# Editing a nanobody against a bacterial nucleotidyltransferase domain

The target is a bacterial nucleotidyltransferase domain-containing protein, and the sequence used here may be just one domain of it.

Target sequence: MIDKKDILKIKEQIASQFPAQKIILFGSQATGKADNRSDVDLLVISPIKGKRRNLMVEMNRALDSLNYAFDIVILTLEEFEVDRVIPGTIARYASQEGRVIYECP

Starting nanobody: EVQLVESGGGLVQAGGSLRLFCAASGFTFSNYVMSWLRQAPGKRREWVALIRPGGGTEYADSVKDRFTISRDNAKNTVSLQMNSLKPEDTAIYFCARLVPVKGHRQGLQNSYWGQGTQVTVSS

This is the structural model for those sequences.
């Protein structure tokens, strides 16, 4: 399980370097079913300029100092609001089972 | 290249019916969850309905029992039969393919490729 101090570091590293609007921890880390080999699943809601994959790589690099494997999914706010009501989407899973760790005022 | 082309939109009076079509190409159509979205003027896009490869369907509450989504895997088409239309159904309707999010076996995200087809319901 990822601890509270590392959650704060995720928030700091992403919010300070990127125009992130919301960060949701989801998957096994959010449901309490994680073991010591579980990935850390993050949904980051952010504007996307250029290629989504490049932004995902940059966000992963910002978290390199943390000793976890991160799976980062990036959605724009519009994509998130559309997808969150659609059965089977990551946005819906994150909305139902996830834990908001950052939200921009 | 992936293409989704919507058609069948038009002007219809309240209480009327329309059938929308989506022609798909450039991918193995039968393997994917397909969906309809809509966007009314000045509003965000909203989900309308989806249909799974096996034929299972789900609908937004606002259209349930009035709209029917179907697919024809032999023709690579998705259809949306819209009955008992209301002025609130006025929107551009988009066909979308739901695709797996890379690295997540069960997680999908919406992808839409077409220009949409306009549906206008007059009172």
């Amino acid at each position: 399980m990822i601890d509270k101090k590392d959650i704060l570091k995720i928030k700091e590293q992403i919010a300070s370097q990127f125009p992130a609007q919301k960060i949701i921890l989801f998957g096994s880390q959010a449901t309490g079913k994680a073991d010591n080999r579980s990935d850390v699943d993050l949904l980051v809601i952010s504007p996307i300029k250029g290629k989504r994959r490049n932004l995902m790589v940059e966000m992963n690099r910002a978290l390199d100092s943390l000793n976890y494997a991160f799976d980062i999914v990036i959605l724009t706010l519009e994509e998130f609001e559309v997808d969150r009501v659609i059965p089977g989407t990551i946005a819906r899973y994150a909305s139902q089972e996830g834990r908001v760790i950052y939200e921009c005022p | 290249e992936v293409q989704l082309v919507e058609s069948g939109g038009g002007l219809v009076q309240a209480g009327g019916s329309l059938r929308l079509f989506c022609a798909a190409s450039g991918f193995t159509f039968s393997n994917y969850v397909m969906s309809w979205l809509r966007q009314a003027p000045g509003k965000r896009r909203e989900w309308v309905a989806l249909i799974r490869p096996g034929g299972g369907t789900e609908y937004a509450d606002s259209v349930k029992d009035r709209f029917t989504i179907s697919r024809d895997n032999a023709k690579n088409t998705v259809s949306l039969q819209m009955n008992s239309l209301k002025p609130e159904d006025t929107a551009i309707y988009f066909c979308a393919r739901l695709v797996p999010v890379k690295g997540h076996r069960q997680g999908l995200q919406n992808s839409y490729w077409g220009q949409g087809t306009q549906v206008t319901v007059s009172s």

The site centers on a target loop running from Val85 to Thr89 and the nearby hydrophobic side chains of Phe26, Val73, Leu75, Val82, Ile90 and Tyr93. It also includes charged residues, among them Asp41, Arg52, Arg53, Asp71, Glu78, Glu79 and Asp83. Both chains are numbered sequentially, without an antibody numbering scheme.

None of these nanobodies has been made or assayed, so every structure and outcome is a computed prediction. Each design is built from and compared with the current lead, which at first is the starting nanobody.

## 1. G107I

Gly107, in the binder's CDR3 loop, only grazes target Gly88, Ile90 and Tyr93. With isoleucine in its place, predicted binding is essentially unchanged, and the edit is not kept.

Ile107 rests against target Ile90 and Tyr93, but binder His104 loses its own contact with Ile90. The gain and the loss may cancel.

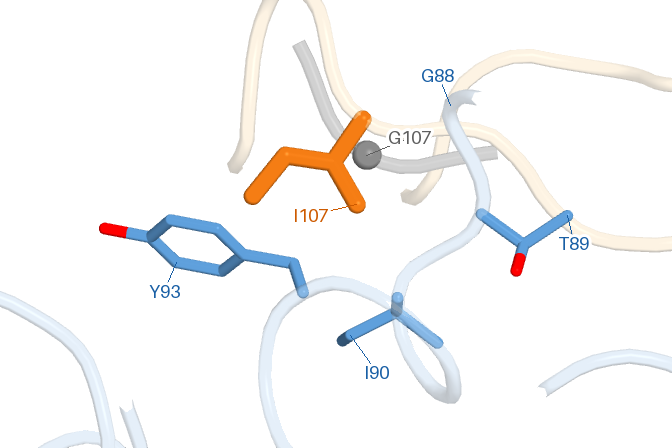
G107I beside target Gly88, Thr89, Ile90 and Tyr93, with the old residue in gray, the new one in orange and the target's residues in blue. Only one of the repeated predictions is pictured each time, with dashes for its possible hydrogen bonds; the text goes by what most predictions agree on, which may be fewer bonds.

## 2. L108F

This edit puts phenylalanine in place of CDR3 Leu108, which lies against target Gly88 and Thr89 and forms backbone-to-backbone hydrogen bonds with Gly88 and Ile90. The design is predicted to bind about as well as the current lead, so leucine stays.

Phe108 makes the same contacts. This position probably works largely through its backbone, which both residues supply equally.

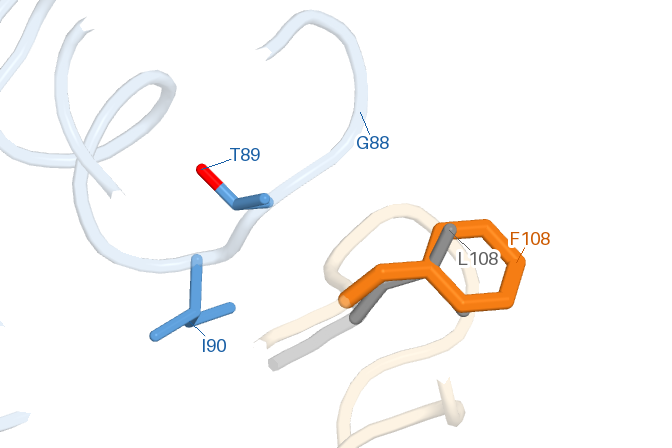
L108F with target Gly88, Thr89 and Ile90.

## 3. R52L/E58W

Two charged CDR2 residues become hydrophobic: binder Arg52, which brushes target Pro87, and Glu58, which sits against that proline. Predicted binding is far weaker, and both edits are dropped.

The complex cannot be modelled with confidence, so no new contacts explain the loss, and neither edit can be blamed alone.

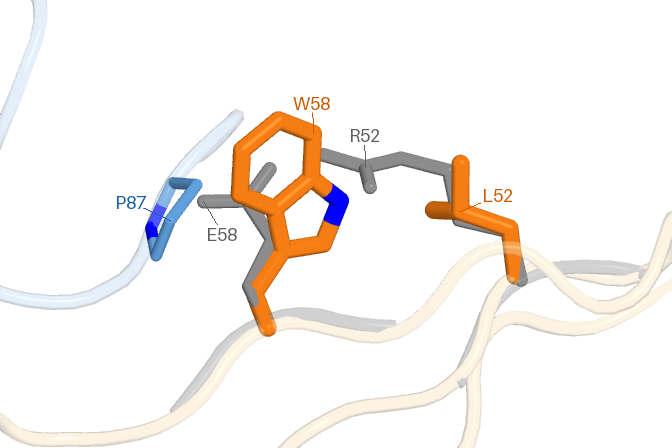
R52L/E58W near target Pro87, with the variant laid onto the current lead's pose.

## 4. V101K

Val101 in CDR3 nestles against target Val73 and Ile90. Changing it to lysine is predicted to destabilize the complex, and the current lead stands.

No reliable binding arrangement emerges. Plausibly, a long, charged side chain is a poor substitute for a compact one on this hydrophobic patch, since burying a charge costs favorable interactions with water.

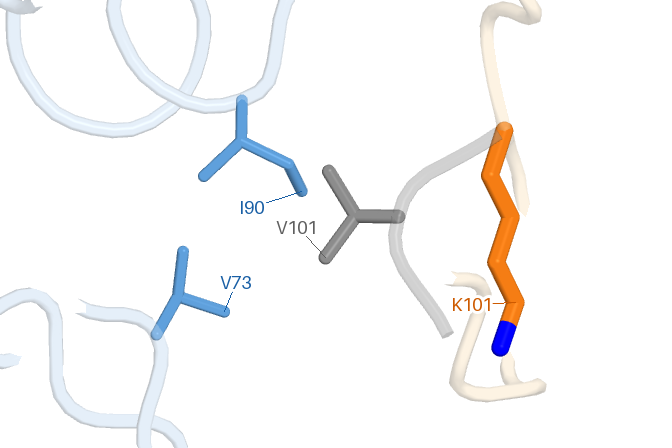
V101K laid onto the current lead's pose, beside target Val73 and Ile90.

## 5. N110W

Tryptophan replaces CDR3 Asn110, whose backbone forms a hydrogen bond to target Asp83. This design is predicted to bind much worse and is set aside.

Its placement on the target is too uncertain to assign contacts. The large indole ring may not fit where the binder's backbone comes so close to the target.

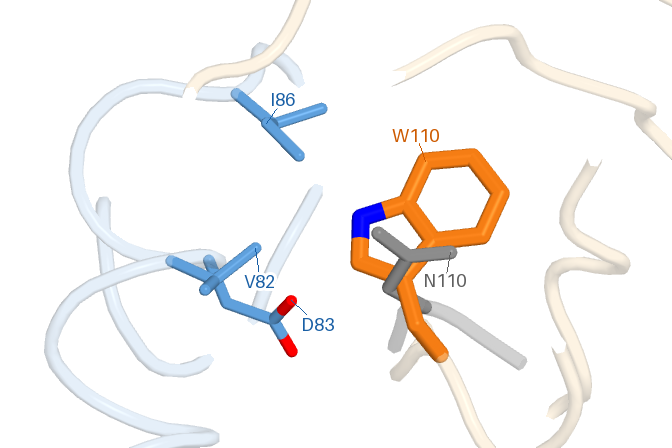
N110W with target Val82, Asp83 and Ile86.

## 6. G107R

Binder Gly107, in faint contact with target Gly88, Ile90 and Tyr93, now becomes arginine. Predicted binding is improved, and this design becomes the current lead.

Arg107 lies along target Ile90 and Tyr93, and binder Asn110 gains a further hydrogen bond to target Asp83. Meanwhile, binder Leu50 and Leu108 lose their packing against target Pro87 and Gly88, respectively. Arginine's hydrocarbon stem may usefully cover hydrophobic surface. Isoleucine reaches the same residues without benefit, however, so side-chain shape probably matters too.

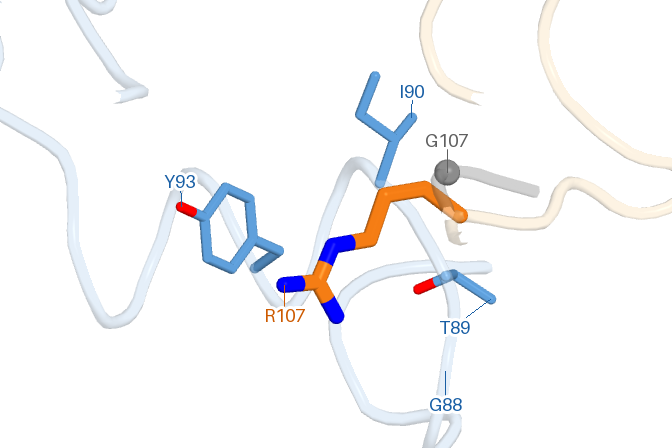
G107R next to target Gly88, Thr89, Ile90 and Tyr93.

## 7. V101K

With Arg107 in place, lysine again replaces binder Val101, the partner of target Val73 and Ile90. Predicted binding is sharply reduced, so valine remains.

Lys101 finds no lasting contact, and the nanobody shifts on the target. Binder His104 leaves target Phe26 and Asp41, while binder Leu50 and Leu98 meet target Pro87 and Ile86. These new contacts apparently cannot make up for losing valine's hydrophobic fit.

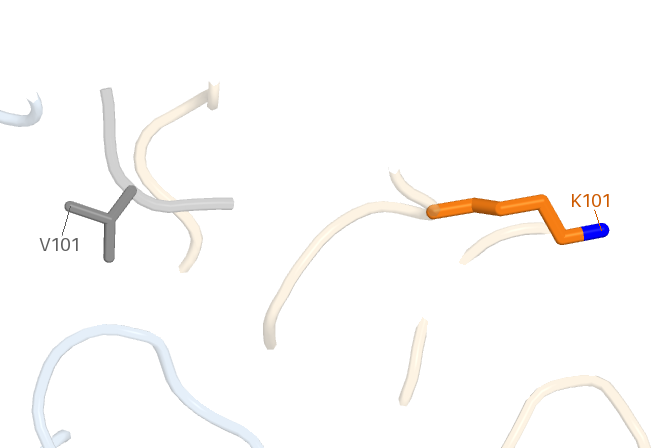
V101K with the earlier binder laid onto the new pose, where no target residue is near enough to be drawn.

## 8. V101Y/N110I

Tyrosine replaces binder Val101, which touches target Val73 and Ile90, and isoleucine replaces binder Asn110, which hydrogen-bonds to target Asp83. Together the edits are predicted to destabilize the complex severely, and neither is kept.

Tyr101 retains valine's partners, although binder His104 loses target Ile90. Ile110 presses against target Asp83 without the former hydrogen bonds. Covering a carboxylate with a nonpolar group is likely to be costly, but this design alone cannot separate the two edits.

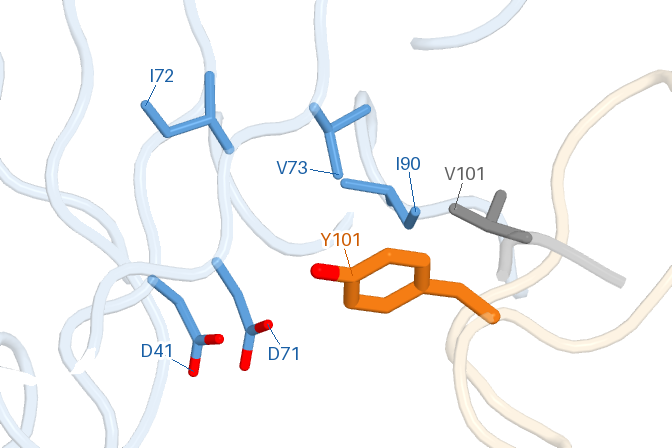
V101Y among target Asp41, Asp71, Ile72, Val73 and Ile90.

## 9. V101Y

Here tyrosine is the only change, replacing binder Val101 against target Val73 and Ile90. Predicted binding is weaker, and the current lead is retained.

Tyr101 reaches target Asp71 as well as valine's partners. Binder Lys102 trades its proximity to the like-charged target Arg53 for a salt bridge with Asp71, but binder His104 comes away from target Phe26 and Asp41. The larger ring may disturb the loop's fit. The loss is milder than in design 8, suggesting that N110I adds a penalty there.

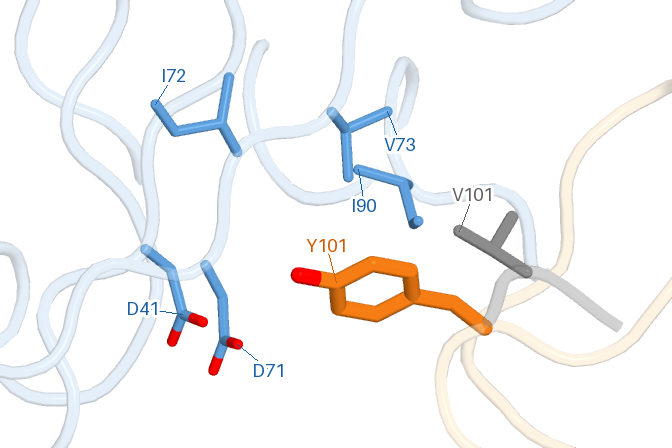
V101Y alone, with target Asp41, Asp71, Ile72, Val73 and Ile90.

## 10. R107L

Binder Arg107, lying against target Ile90 and Tyr93, is changed to leucine. The design is predicted to bind better and takes over as the current lead.

Leu107 keeps both contacts and adds target Thr89, so a positive charge appears unnecessary here. Leucine branches farther from the backbone than isoleucine does, which may let it cover this surface more comfortably.

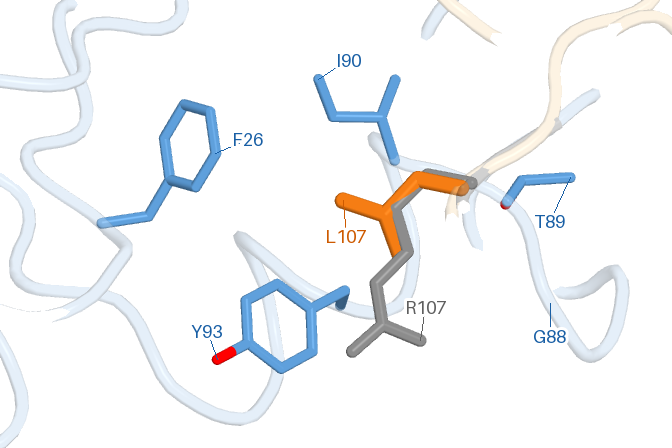
R107L with target Phe26, Gly88, Thr89, Ile90 and Tyr93.

## 11. Q109W/N110T

Two CDR3 neighbors change together. Gln109, which only skims target Leu75 and Asp83, becomes tryptophan, and Asn110, hydrogen-bonded to target Asp83, becomes threonine. Predicted binding is much stronger, and both edits enter the current lead.

Trp109 spreads across target Arg52, Leu75 and Glu79, while Thr110 preserves the hydrogen bonds to Asp83. Binder Trp113, in the framework, also settles against target Glu78. The broad indole ring probably suits the leucine and the hydrocarbon parts of the charged side chains, though the gain belongs to the pair of edits.

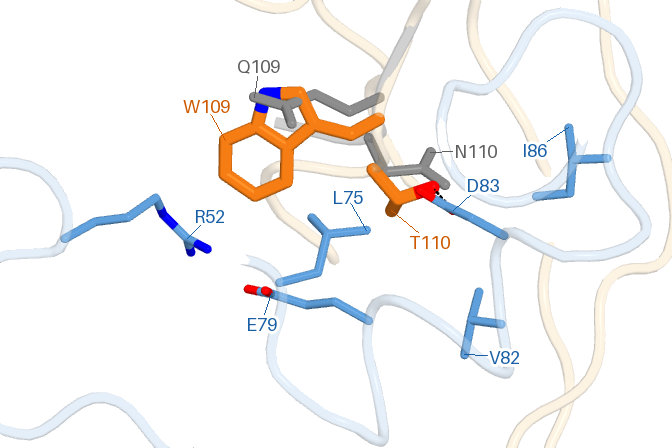
Q109W/N110T with target Arg52, Leu75, Glu79, Val82, Asp83 and Ile86.

## 12. L107G

Returning binder Leu107 to glycine removes the side chain that covers target Thr89, Ile90 and Tyr93. Predicted binding is greatly reduced, so leucine is kept.

Gly107 has no stable contact, and the nanobody repositions. Binder Arg45 loses its salt bridge with target Glu78, binder Glu58 leaves target Pro87, and binder Arg44 approaches the like-charged target Arg84. Leucine therefore seems to help hold the wider interface in register.

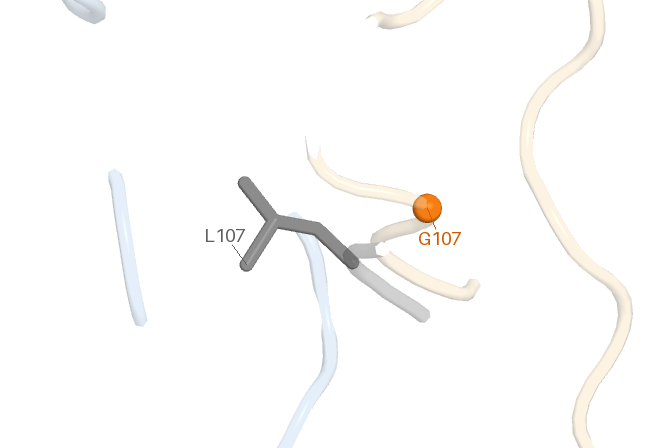
L107G with the earlier binder laid onto the new pose and no target residue close enough to be drawn.

## 13. V101F/G103H

In CDR3, phenylalanine replaces Val101, which contacts target Val73 and Ile90, and histidine replaces Gly103, which just reaches target Asp71. The resulting design is predicted to bind far worse and is discarded.

Phe101 keeps valine's partners. His103 leans on target Asp71, while binder His104 moves its packing from Asp71 to Asp41. The added rings may crowd the loop, but each edit's share of the loss is unknown.

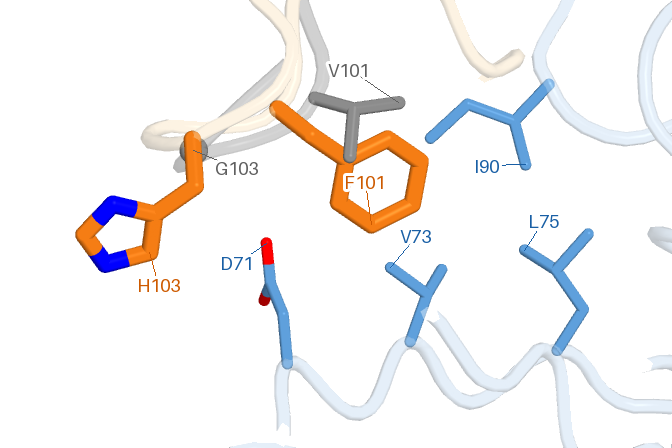
V101F/G103H beside target Asp71, Val73, Leu75 and Ile90.

## 14. G103Y

Binder Gly103, with its marginal contact to target Asp71, is now edited alone, to tyrosine. This is predicted to destabilize the complex greatly, and glycine stays.

Tyr103 meets target Phe26, Asp41 and Tyr93 and hydrogen-bonds to Asp41. However, the nanobody shifts, separating binder Leu37, Arg45 and Glu58 from target Val82, Glu78 and Pro87, respectively. Accommodating the ring seems to cost more elsewhere than it gains locally. The loop may depend on glycine's small size or backbone freedom.

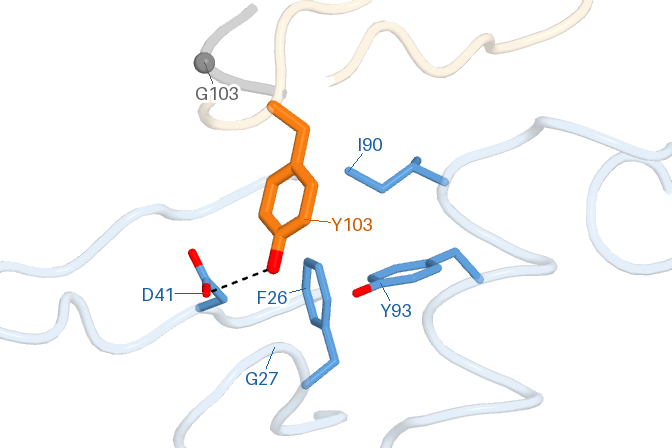
G103Y with target Phe26, Gly27, Asp41, Ile90 and Tyr93.

## 15. W109E

Glutamate replaces binder Trp109, which spans target Arg52, Leu75 and Glu79. Predicted binding is reduced, and the current lead keeps its tryptophan.

Glu109 makes only glancing contact with target Leu75 and Asp83, and binder Trp113 loses target Glu78. Lost packing is a likely cause, perhaps compounded by a negative charge near acidic target residues. This supports a contribution from tryptophan in design 11.

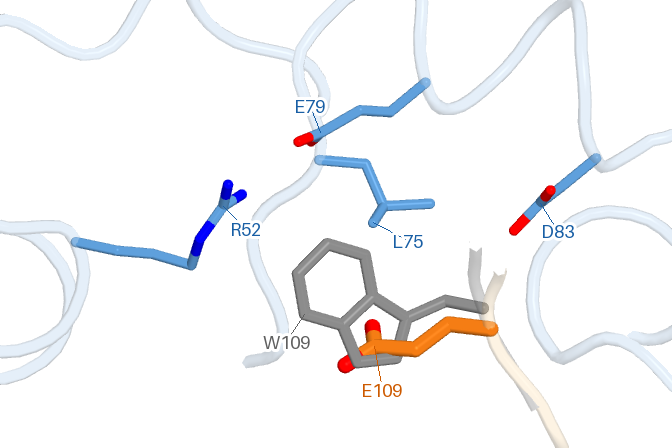
W109E near target Arg52, Leu75, Glu79 and Asp83.

## 16. L50I

Leu50 in CDR2 lightly touches target Ile86 and Pro87. Swapping it for isoleucine leaves predicted binding about the same, and the edit is not carried forward.

Ile50 is just as loosely engaged with those residues. With so little contact, moving a methyl branch probably makes little difference.

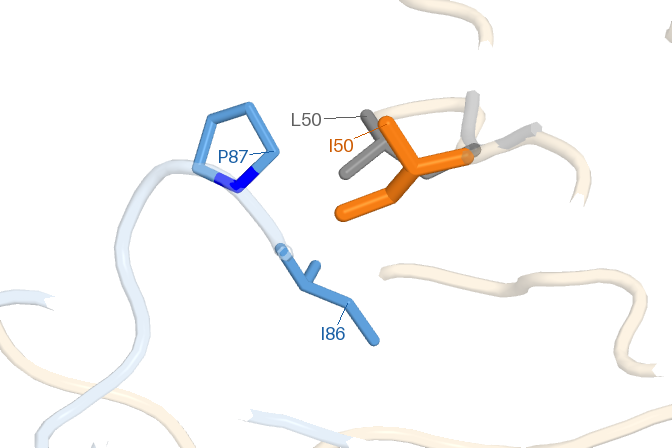
L50I beside target Ile86 and Pro87.

## 17. V101Y

Tyrosine replaces binder Val101 against target Val73 and Ile90, this time alongside Leu107, Trp109 and Thr110 in the binder. Predicted binding is weaker than for the current lead, which remains in place.

Tyr101 keeps valine's partners, adds target Arg52 and hydrogen-bonds to the backbone of target Ile74. Binder His104 and Leu108 also gain packing against target Ile90 and Thr89. These contacts do not explain the loss, although strain from fitting a large ring is possible.

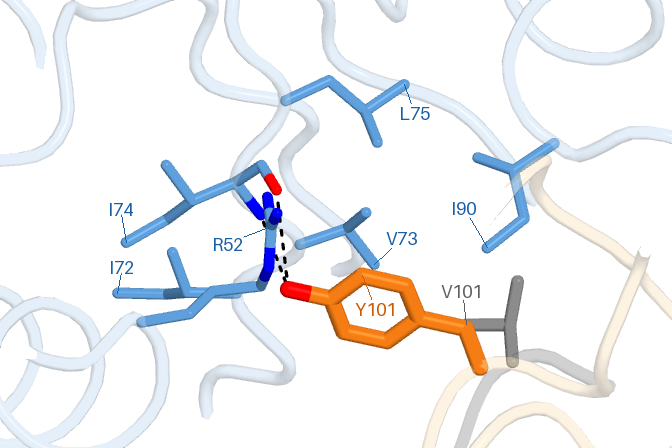
V101Y with target Arg52, Ile72, Val73, Ile74, Leu75 and Ile90.

## What this target wants from a binder

The best design overall is design 11, which differs from the start by G107L/Q109W/N110T and is predicted to bind far better.

Final sequence: EVQLVESGGGLVQAGGSLRLFCAASGFTFSNYVMSWLRQAPGKRREWVALIRPGGGTEYADSVKDRFTISRDNAKNTVSLQMNSLKPEDTAIYFCARLVPVKGHRQLLWTSYWGQGTQVTVSS

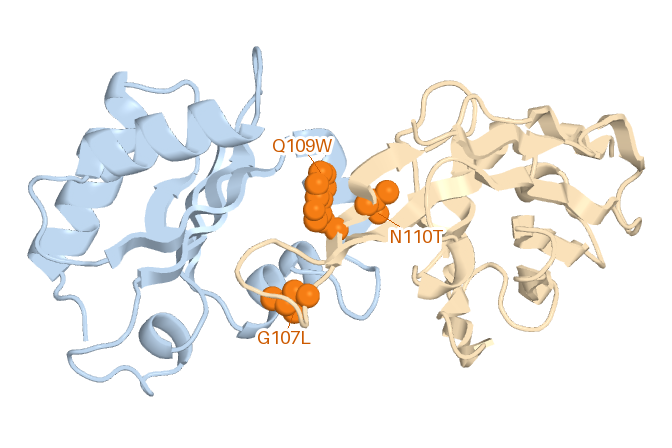
The whole final complex, with the target in pale blue, the binder in pale orange and the side chains that differ from the start as orange spheres.

The predictions favor a CDR3 that matches each patch of the target in size as well as chemistry. That means compact valine at binder position 101 against target Val73 and Ile90, leucine at 107 over target Thr89, Ile90 and Tyr93, and tryptophan at 109 across target Arg52, Leu75 and Glu79. At binder position 110 they favor a small polar residue, such as threonine or asparagine, that keeps the hydrogen bonds to target Asp83. Binder position 108 bonds through its backbone and accepts leucine or phenylalanine.

Around this core, the best model has binder His104 against target Phe26, Asp41 and Asp71, and binder Glu58 on target Pro87. The framework takes part too: Trp47 covers target Val85 to Pro87, Leu37 meets target Val82, and Arg45 and Trp113 engage target Glu78.

Within the binder, the predictions argue against lysine or tyrosine at 101, a bulky replacement for Gly103, glycine at 107, glutamate at 109, large nonpolar residues at 110, and the R52L/E58W pair. Added contacts alone do not ensure stronger predicted binding. The favored side chains fill the available surface while leaving the nanobody seated as before.